The target is a CheW-like domain-containing protein from Alphaproteobacteria.

Target sequence: MNELLLMCTIAGRRAAIPAIEVQSVIEVENITPIPGTPDFILGLTALRSQALTVIDCSLALGLEETAEHSERRAAVVEFESHLYALLVEEAHDVGETRSEPVAVPGGFGEGWQRAACGMVETDGGPTLLVDIEHLISGPLREAA

Starting minibinder: NNDSEFSEEIREIADERLQEIKEKAIELIENSPDNSDEDKEEIEREFKKEFYKLLFDIMFEFQFDLDEEEVLELRKYIFENMEGAMKWIKNQ

Predicted structure:
Amino acid sequence: MNELLLMCTIAGRRAAIPAIEVQSVIEVENITPIPGTPDFILGLTALRSQALTVIDCSLALGLEETAEHSERRAAVVEFESHLYALLVEEAHDVGETRSEPVAVPGGFGEGWQRAACGMVETDGGPTLLVDIEHLISGPLREAA
Amino acid sequence: NNDSEFSEEIREIADERLQEIKEKAIELIENSPDNSDEDKEEIEREFKKEFYKLLFDIMFEFQFDLDEEEVLELRKYIFENMEGAMKWIKNQ
Repeated sequence: MNELLLMCTIAGRRAAIPAIEVQSVIEVENITPIPGTPDFILGLTALRSQALTVIDCSLALGLEETAEHSERRAAVVEFESHLYALLVEEAHDVGETRSEPVAVPGGFGEGWQRAACGMVETDGGPTLLVDIEHLISGPLREAA
Repeated sequence: NNDSEFSEEIREIADERLQEIKEKAIELIENSPDNSDEDKEEIEREFKKEFYKLLFDIMFEFQFDLDEEEVLELRKYIFENMEGAMKWIKNQ
């Protein structure tokens, strides 16, 4: 059975988030930094009177910060009763899975091995299926 | 449906885009060579993608013009239209 996906670009890679898990797609305009948090947690923003924790997905994968964009697009998801804005490079299209997930190949690095449920085929090609819990957890190294 | 749970402007935009999706569905069915169950399933998937895309596009475009209650009503409205369209496709 095909699953519907929000198609996006994360750290230069074709990625997707199950559409049913996405509460909205927004532009993040204002971020209030939270002292003492890891670098991948950019801070808090507000949407409709709710606080969202803003995640830089590239940094959460243990990679370099992405190129600056004039717009900051995010997929809003909920995990353990908290809302997160996952900053993505692009997020405009809805696609579908064309295959069962397979293990992420080793060449994608430890970040994607942790933060992807697997790799699926889509009409756009091979696509990393985001594991929201493990993406939001960020790299497991040491407390900053 | 004269007193929508969200603004008349957003309702009119949604209705216009829903009509465009309906017209596209009719075209896809008319271009289906034999109305097989496989063809209907493909058309259903295309519809579901269009409805989700519409929902996300409206929520993005009007993110500051909708409150939480209005977002819930918008989701309900779009999904009800999607379910109606899916039922219609199955009956062709």

Every structure and every effect on binding described here comes from a prediction model, not from a laboratory measurement.

We begin with two mutations in the binder, Phe56→Tyr in helix 2 and Glu68→Arg in helix 3. Predicted binding is reduced. Phe56 rests in a hydrophobic patch formed by the target's Leu6, Ala19, Val22, Val25 and Val94. Tyrosine keeps most of that packing and hydrogen-bonds to the backbone of Ala19, while Arg68 adds a hydrogen bond to the target's Gln50. Perhaps those bonds don't repay the cost of burying a hydroxyl. We keep the starting design as the current lead.

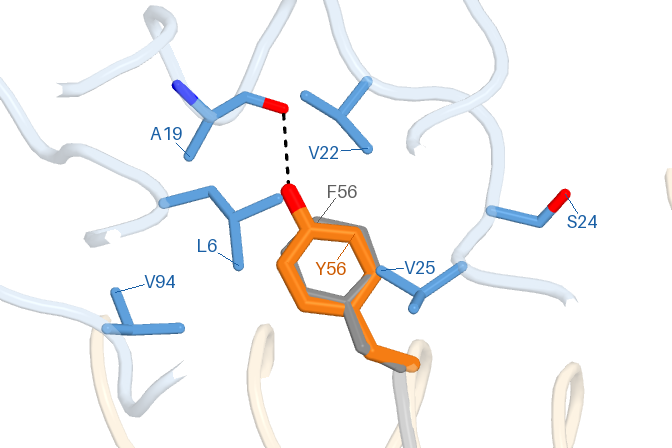
Phe56→Tyr beside target Leu6, Ala19, Val25 and Val94, with the old side chain gray, the new one orange and target residues blue. Dashes in these pictures mark polar contacts in a single prediction; the text counts only contacts that most of the models share.

Step two combines Phe56→Leu, Phe60→Val and Glu68→Asp, and it is predicted to bind far worse. Leu56 only grazes the hydrophobic patch. One turn along the helix, Phe60 lies across the target's Val25, Ile26, Glu27 and Arg73, and valine no longer reaches Ile26. Asp68 does form a salt bridge with target Arg48, but shrinking two aromatic side chains probably costs more.

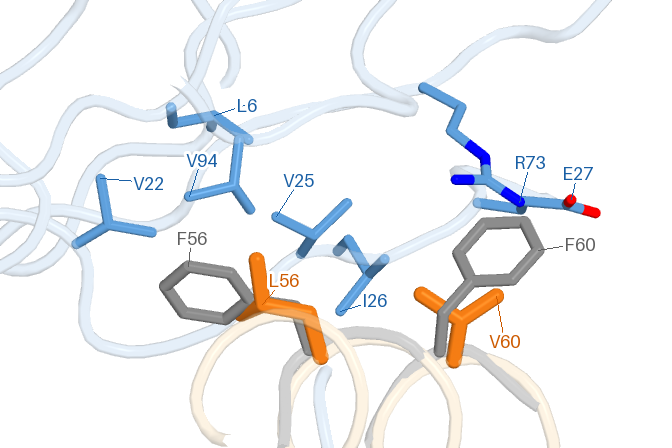
Phe60→Val and Phe56→Leu, with target Leu6, Val25, Ile26 and Val94.

Next we take Lys48→Asn, Tyr52→Asp and Val71→Lys, which score far below the current lead. The model cannot place this binder reliably, so we reason from the old contacts. Lys48 touches target Leu4, Tyr52 covers target Leu4, Ala19 and Val94, and Val71 leans against target Arg48. An aspartate on a greasy surface and a lysine beside an arginine are both plausible liabilities.

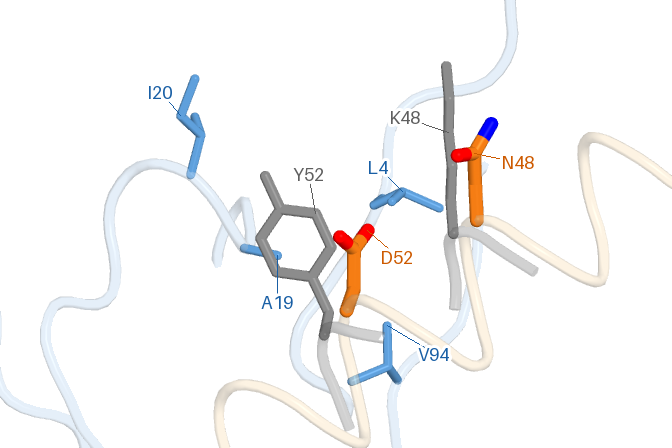
Tyr52→Asp and Lys48→Asn laid onto the earlier design's pose, near target Leu4, Ala19 and Val94.

Step four brings Lys48→Pro and Arg75→Leu. Predicted binding is greatly reduced, and again there is no trustworthy pose. Proline lacks the backbone NH that a helix relies on, so it may distort helix 2. In helix 3, leucine cannot donate the hydrogen bond that Arg75 makes to the backbone of target Gln23.

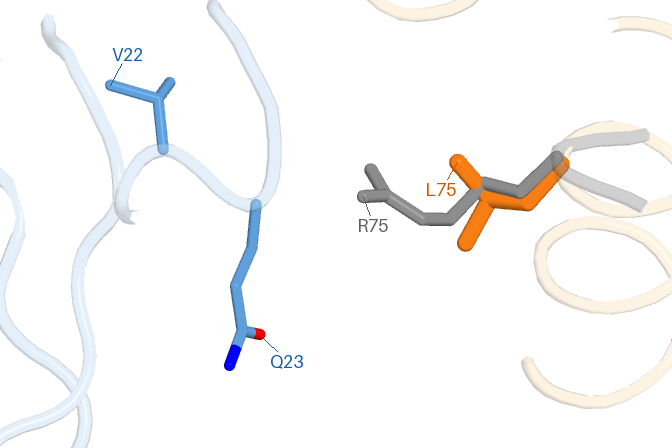
Arg75→Leu laid onto the earlier design's pose, near target Val22 and Gln23.

Now consider Lys49→Val with Asp57→Leu, a pair that is far inferior by the score. Lys49 stretches over the target's Val94 and Gly95, whereas valine reaches only Val94. Position 57 has no lasting contact either way. The binder's Lys53 gains a salt bridge to target Asp93, but the bond to Gln23 disappears. My guess is that position 49 needs length.

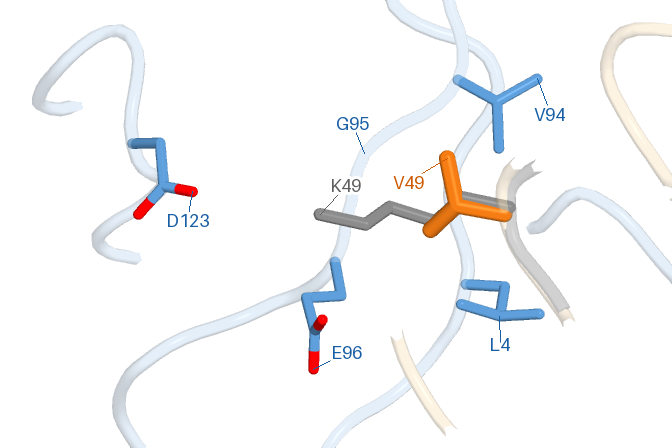
Lys49→Val, with target Val94, Gly95 and Glu96.

In step six we make Tyr52→Val, Phe60→Tyr and Arg75→Lys, and predicted binding is improved. Tyr60 keeps the phenylalanine's packing and adds hydrogen bonds to the target's Glu27 and Arg73. A hydroxyl seems well suited here, with charged neighbors to receive it. Val52 gives up target Ala19 but holds Leu4 and Val94, and Lys75 preserves the bond to Gln23. The binder's Lys49 and Lys53 also settle against target Glu96 and Val94, respectively. We can't divide the credit, and all three mutations go forward in the current lead.

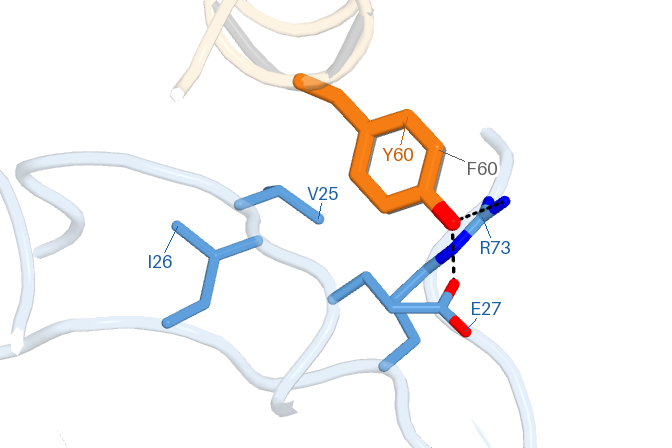
Phe60→Tyr, with target Val25, Ile26, Glu27 and Arg73.

From there, step seven adds Leu28→Gln and Arg45→Met. This design scores above the current lead. Position 28, in helix 1, makes no sustained contact before or after. Arg45, in helix 2, has a salt bridge with target Glu96 but also sits near the like charge of target Arg98. Methionine removes both interactions, stays against target Asn2 and Glu96, and reaches Leu4. Meanwhile the binder's Lys49 takes up a salt bridge to Glu96, and Tyr60 bonds to target Glu71. Less repulsion and more packing would explain the gain, although Gln28 could contribute indirectly. Both mutations join the current lead.

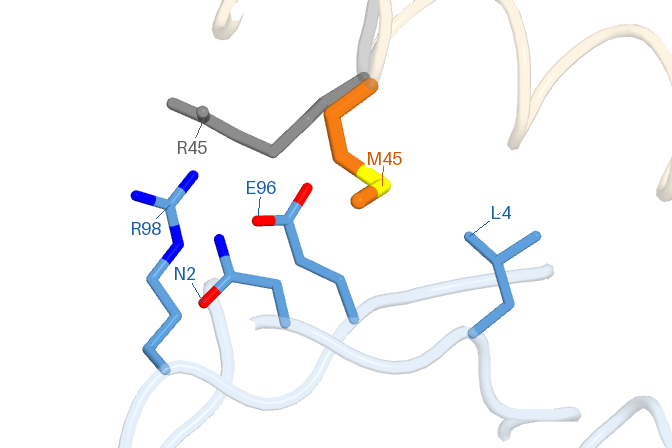
Arg45→Met, with target Asn2, Leu4, Glu96 and Arg98.

Step eight tries Phe56→Trp and Phe64→Met, and the result is predicted to bind worse. Tryptophan meets the same target residues as phenylalanine, so its extra bulk finds no new partner. Met64 loses the ring's contact with target Glu29, and the binder's Lys75 lets go of Gln23. Either loss might matter.

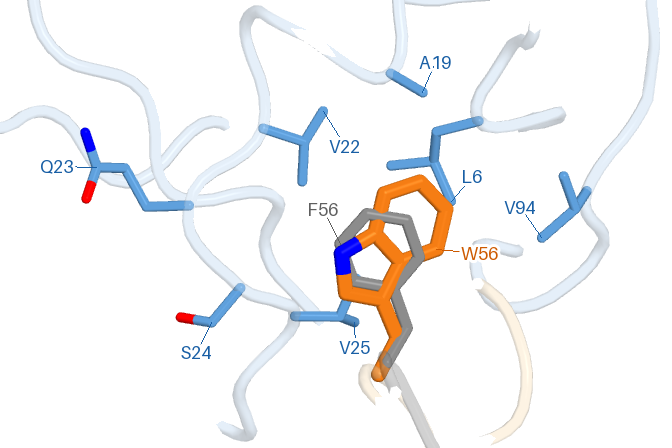
Phe56→Trp, with target Leu6, Ala19, Val22, Val25 and Val94.

With Asp57→Gly and Met59→Trp, the design scores far below the current lead, and its placement becomes uncertain. Asp57 only brushes target His92, but glycine tends to destabilize a helix. Met59 lies against target Ser24, where a large, rigid ring may not fit.

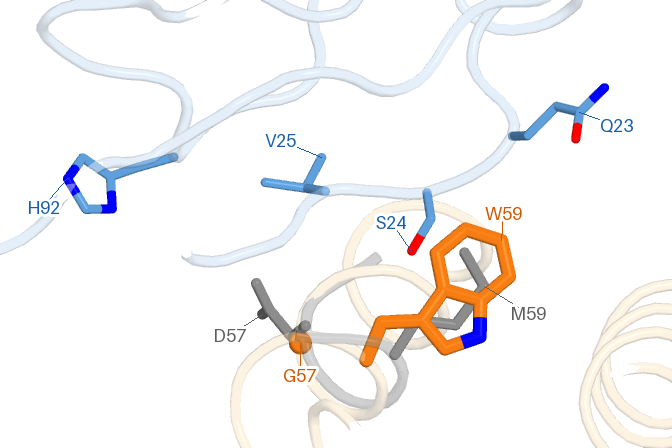
Met59→Trp and Asp57→Gly laid onto the earlier design's pose, near target Ser24 and His92.

Step ten pairs Val52→Tyr with Met59→Ser. Predicted binding is sharply reduced. The restored tyrosine regains target Ala19, but serine makes only glancing contact with target Ser24 and Val25. Two polar links also go: binder Lys49 to target Asp123, and binder Tyr60 to target Glu71. Both mutations remain suspects.

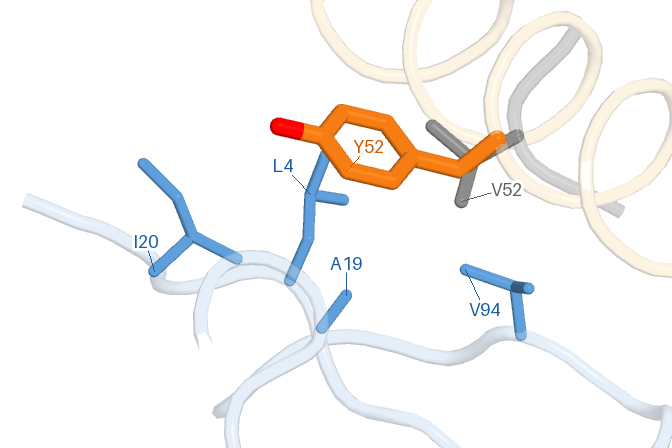
Val52→Tyr, with target Leu4, Ala19 and Val94.

Then we have Glu8→Asp, Met59→Ser and Phe64→Lys, together inferior by the score. Position 8, in helix 1, stays out of contact. Lys64 replaces ring packing with a salt bridge to target Glu29, while Ser59 again hardly reaches target Ser24. Both designs with this serine lose ground, which suggests that methionine's reach is useful.

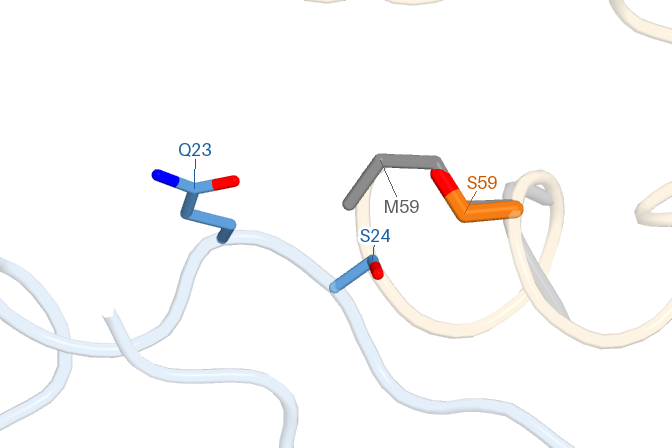
Met59→Ser, with target Gln23 and Ser24.

Step twelve, Lys53→Leu and Gln63→Asp, is predicted to bind much worse. Leu53 keeps target Val94 and adds Asp93. Gln63 rests on target Ile26 and hydrogen-bonds to the backbone of Glu27, part of a strand. Aspartate drops that bond, instead bonding to target Ser24 and forming a salt bridge with Arg48. The binder's Tyr60 gains a backbone bond to target Val25 but loses its bonds to Glu71 and Arg73. The new network apparently doesn't make up for the old one.

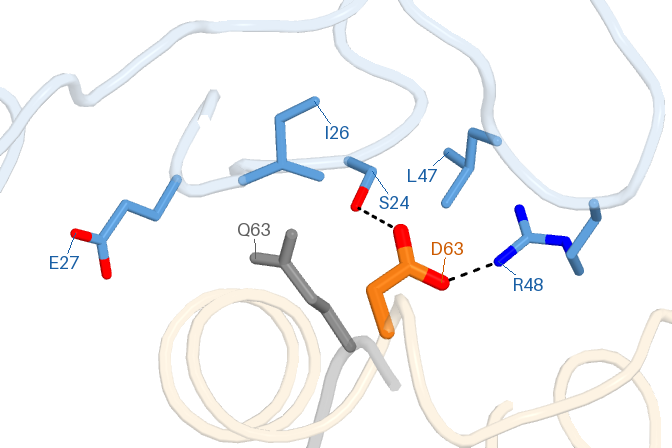
Gln63→Asp, with target Ser24, Ile26, Glu27 and Arg48.

What about Val52→Ala with Gln63→Val? This pair is far inferior by the score, and the model settles on no dependable arrangement. Alanine offers less surface to the target's Leu4 and Val94, and valine has no amide to bond with the backbone of target Glu27. Like the previous step, this hints that glutamine's bond matters.

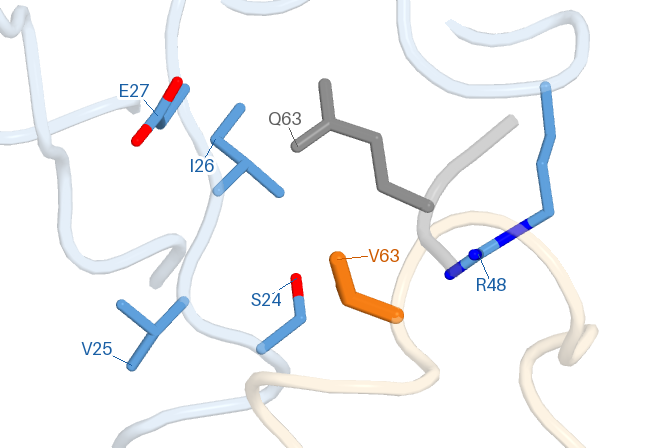
Gln63→Val, with target Ile26, Glu27 and Arg48.

In step fourteen, the mutations are Lys48→Arg and Phe56→Met, and predicted binding is greatly reduced. Position 48 just skims target Leu4 with either side chain. Met56, however, retains only Val22 from the target's hydrophobic patch, and the Tyr60 bond to target Glu71 is lost. A flexible chain seems a poor substitute for the ring.

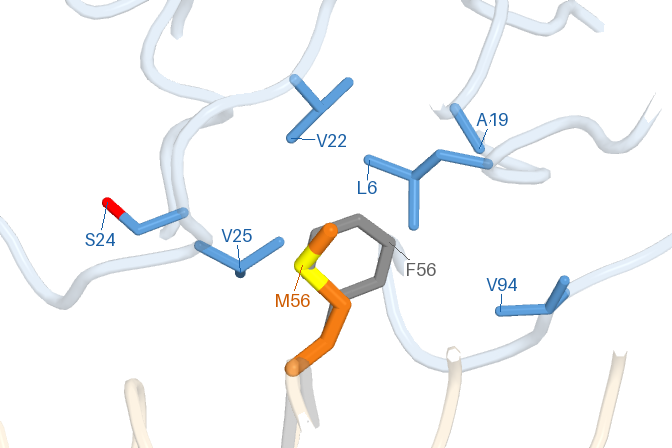
Phe56→Met, with target Leu6, Ala19, Val22, Val25 and Val94.

We turn to Glu8→Asp, Lys48→Leu and Val52→Tyr, which score below the current lead. Asp8 remains out of contact, Leu48 sits more fully against target Leu4, and Tyr52 reaches target Ala19 again. Yet the binder's Lys53 leaves target Val94, and Tyr60 loses target Glu71. Extra bulk here may shift the helix enough to disturb contacts farther along.

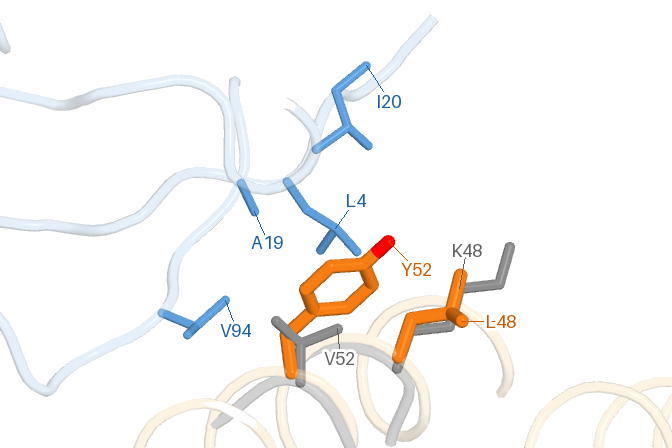
Val52→Tyr and Lys48→Leu, with target Leu4, Ala19 and Val94.

Step sixteen makes Met45→Val, Lys53→Leu and Tyr60→Glu. The design is predicted to bind far worse. Val45 loses the target's Asn2 and Leu4, keeping only Glu96, while Leu53 again adds Asp93. Glu60 forms a salt bridge with target Arg73 but gives up the contact with Glu27 and the bond to Glu71. Both of those target residues are acidic, so a negative charge may be unwelcome.

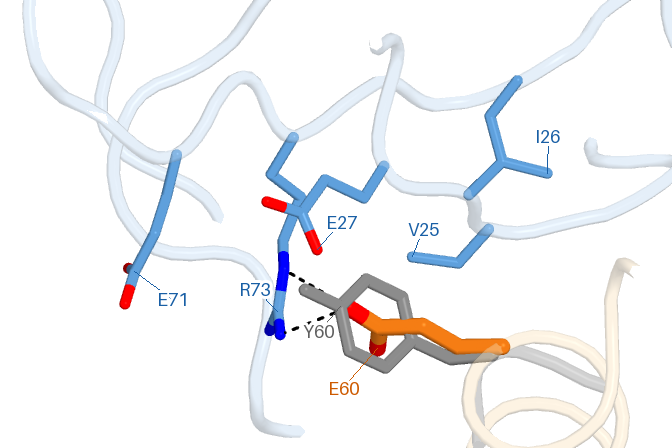
Tyr60→Glu, with target Glu27, Glu71 and Arg73.

Now take Lys49→Tyr, Lys53→Tyr and Phe56→Trp. They score far below the current lead, with no reliable complex to inspect. All three original side chains touch target Val94, so larger rings could crowd one another there. Tyrosine also cannot make Lys49's salt bridges to target Glu96 and Asp123.

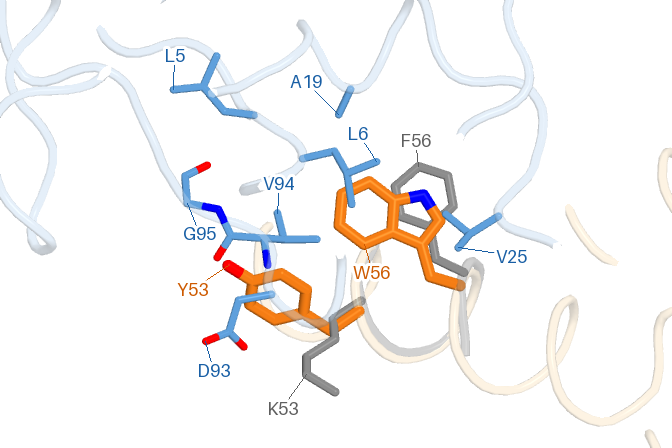
Phe56→Trp and Lys53→Tyr laid onto the earlier design's pose, near target Leu6, Asp93 and Val94.

For step eighteen, Val52→Met, Tyr60→Glu and Leu66→Glu, predicted binding is again strongly reduced. The pose is too uncertain to read. Met52 puts a longer chain where valine meets target Leu4 and Val94, and Glu66 adds charge to a binder loop that only brushes target Arg48. I suspect Glu60, given the acidic target residues nearby, but we can't single it out.

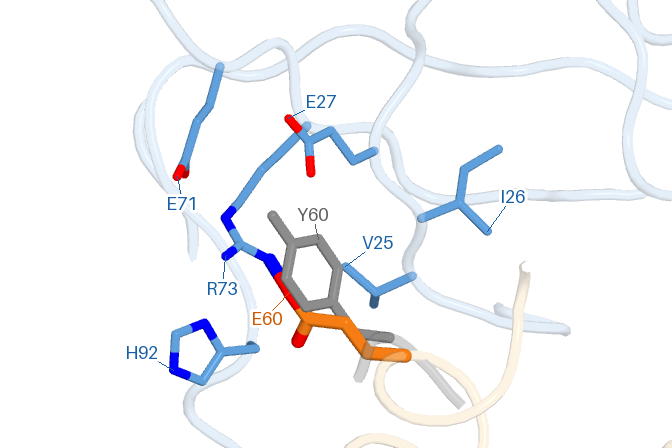
Tyr60→Glu, with target Val25, Glu27, Glu71 and Arg73.

Step nineteen combines Lys49→Met, Met59→Leu and Glu68→Ser, and it is far inferior by the score. Met49 keeps lysine's packing and adds target Leu4, but cannot form salt bridges with Glu96 and Asp123. Leu59 still meets target Ser24. Ser68 gives up the salt bridge that Glu68 makes with target Arg48 in the current lead. The binder's Leu66 gains a backbone bond to Arg48, while Tyr60 loses target Glu71. The missing charge pairs are the likeliest explanation.

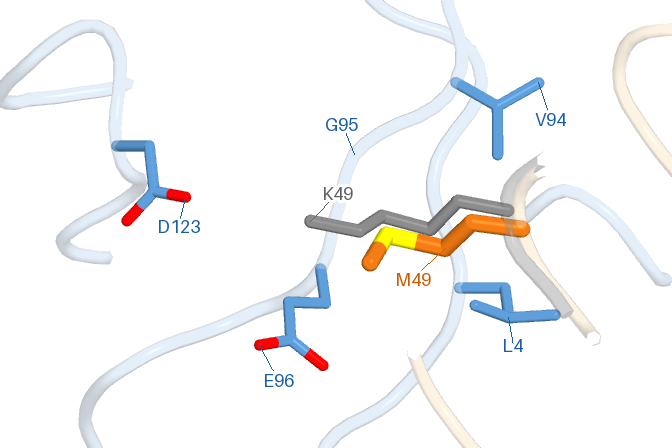
Lys49→Met, with target Leu4, Val94, Glu96 and Asp123.

So the best design is the one from step seven, carrying Leu28→Gln, Arg45→Met, Tyr52→Val, Phe60→Tyr and Arg75→Lys. It is predicted to bind far better than the start, and the model is confident in its interface.

Here is its sequence: NNDSEFSEEIREIADERLQEIKEKAIEQIENSPDNSDEDKEEIEMEFKKEFVKLLFDIMYEFQFDLDEEEVLELKKYIFENMEGAMKWIKNQ

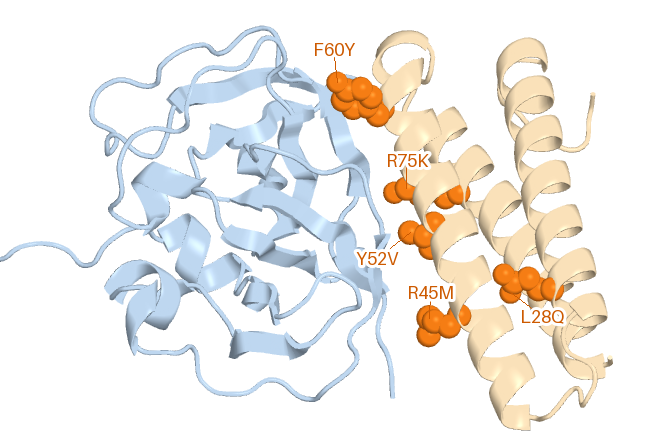
The whole final complex, with the target pale blue, the binder pale orange and side chains that differ from the start as orange spheres.

What does this target want? Mutations always came in groups, so each preference is an inference. The predictions favor a helix lying across the target's strands, with binder Phe56 in the patch around Leu6, Val25 and Val94. Every design that replaced it lost ground. They favor a compact hydrophobe such as valine at binder position 52, and long, uncharged methionines at 45, near target Leu4 and Arg98, and at 59, against target Ser24. Binder Lys53 adds contact with target Val94, and Phe64 with target Glu29.

Around that core, they favor polar groups with well-placed partners. Binder Tyr60 combines ring packing with bonds to target Glu71 and Arg73, and Gln63 bonds to the backbone of target Glu27. Lys49 pairs with target Glu96 and Asp123. From helix 3, Glu68 and Val71 meet target Arg48, and Lys75 bonds to the backbone of target Gln23.

The predictions argue against shrinking the central rings, crowding Val94 with larger ones, putting acids at binder positions 52, 60 or 63, and placing proline or glycine in helix 2. And a new hydrogen bond or salt bridge is not enough on its own: several designs gain one and are still predicted to bind worse.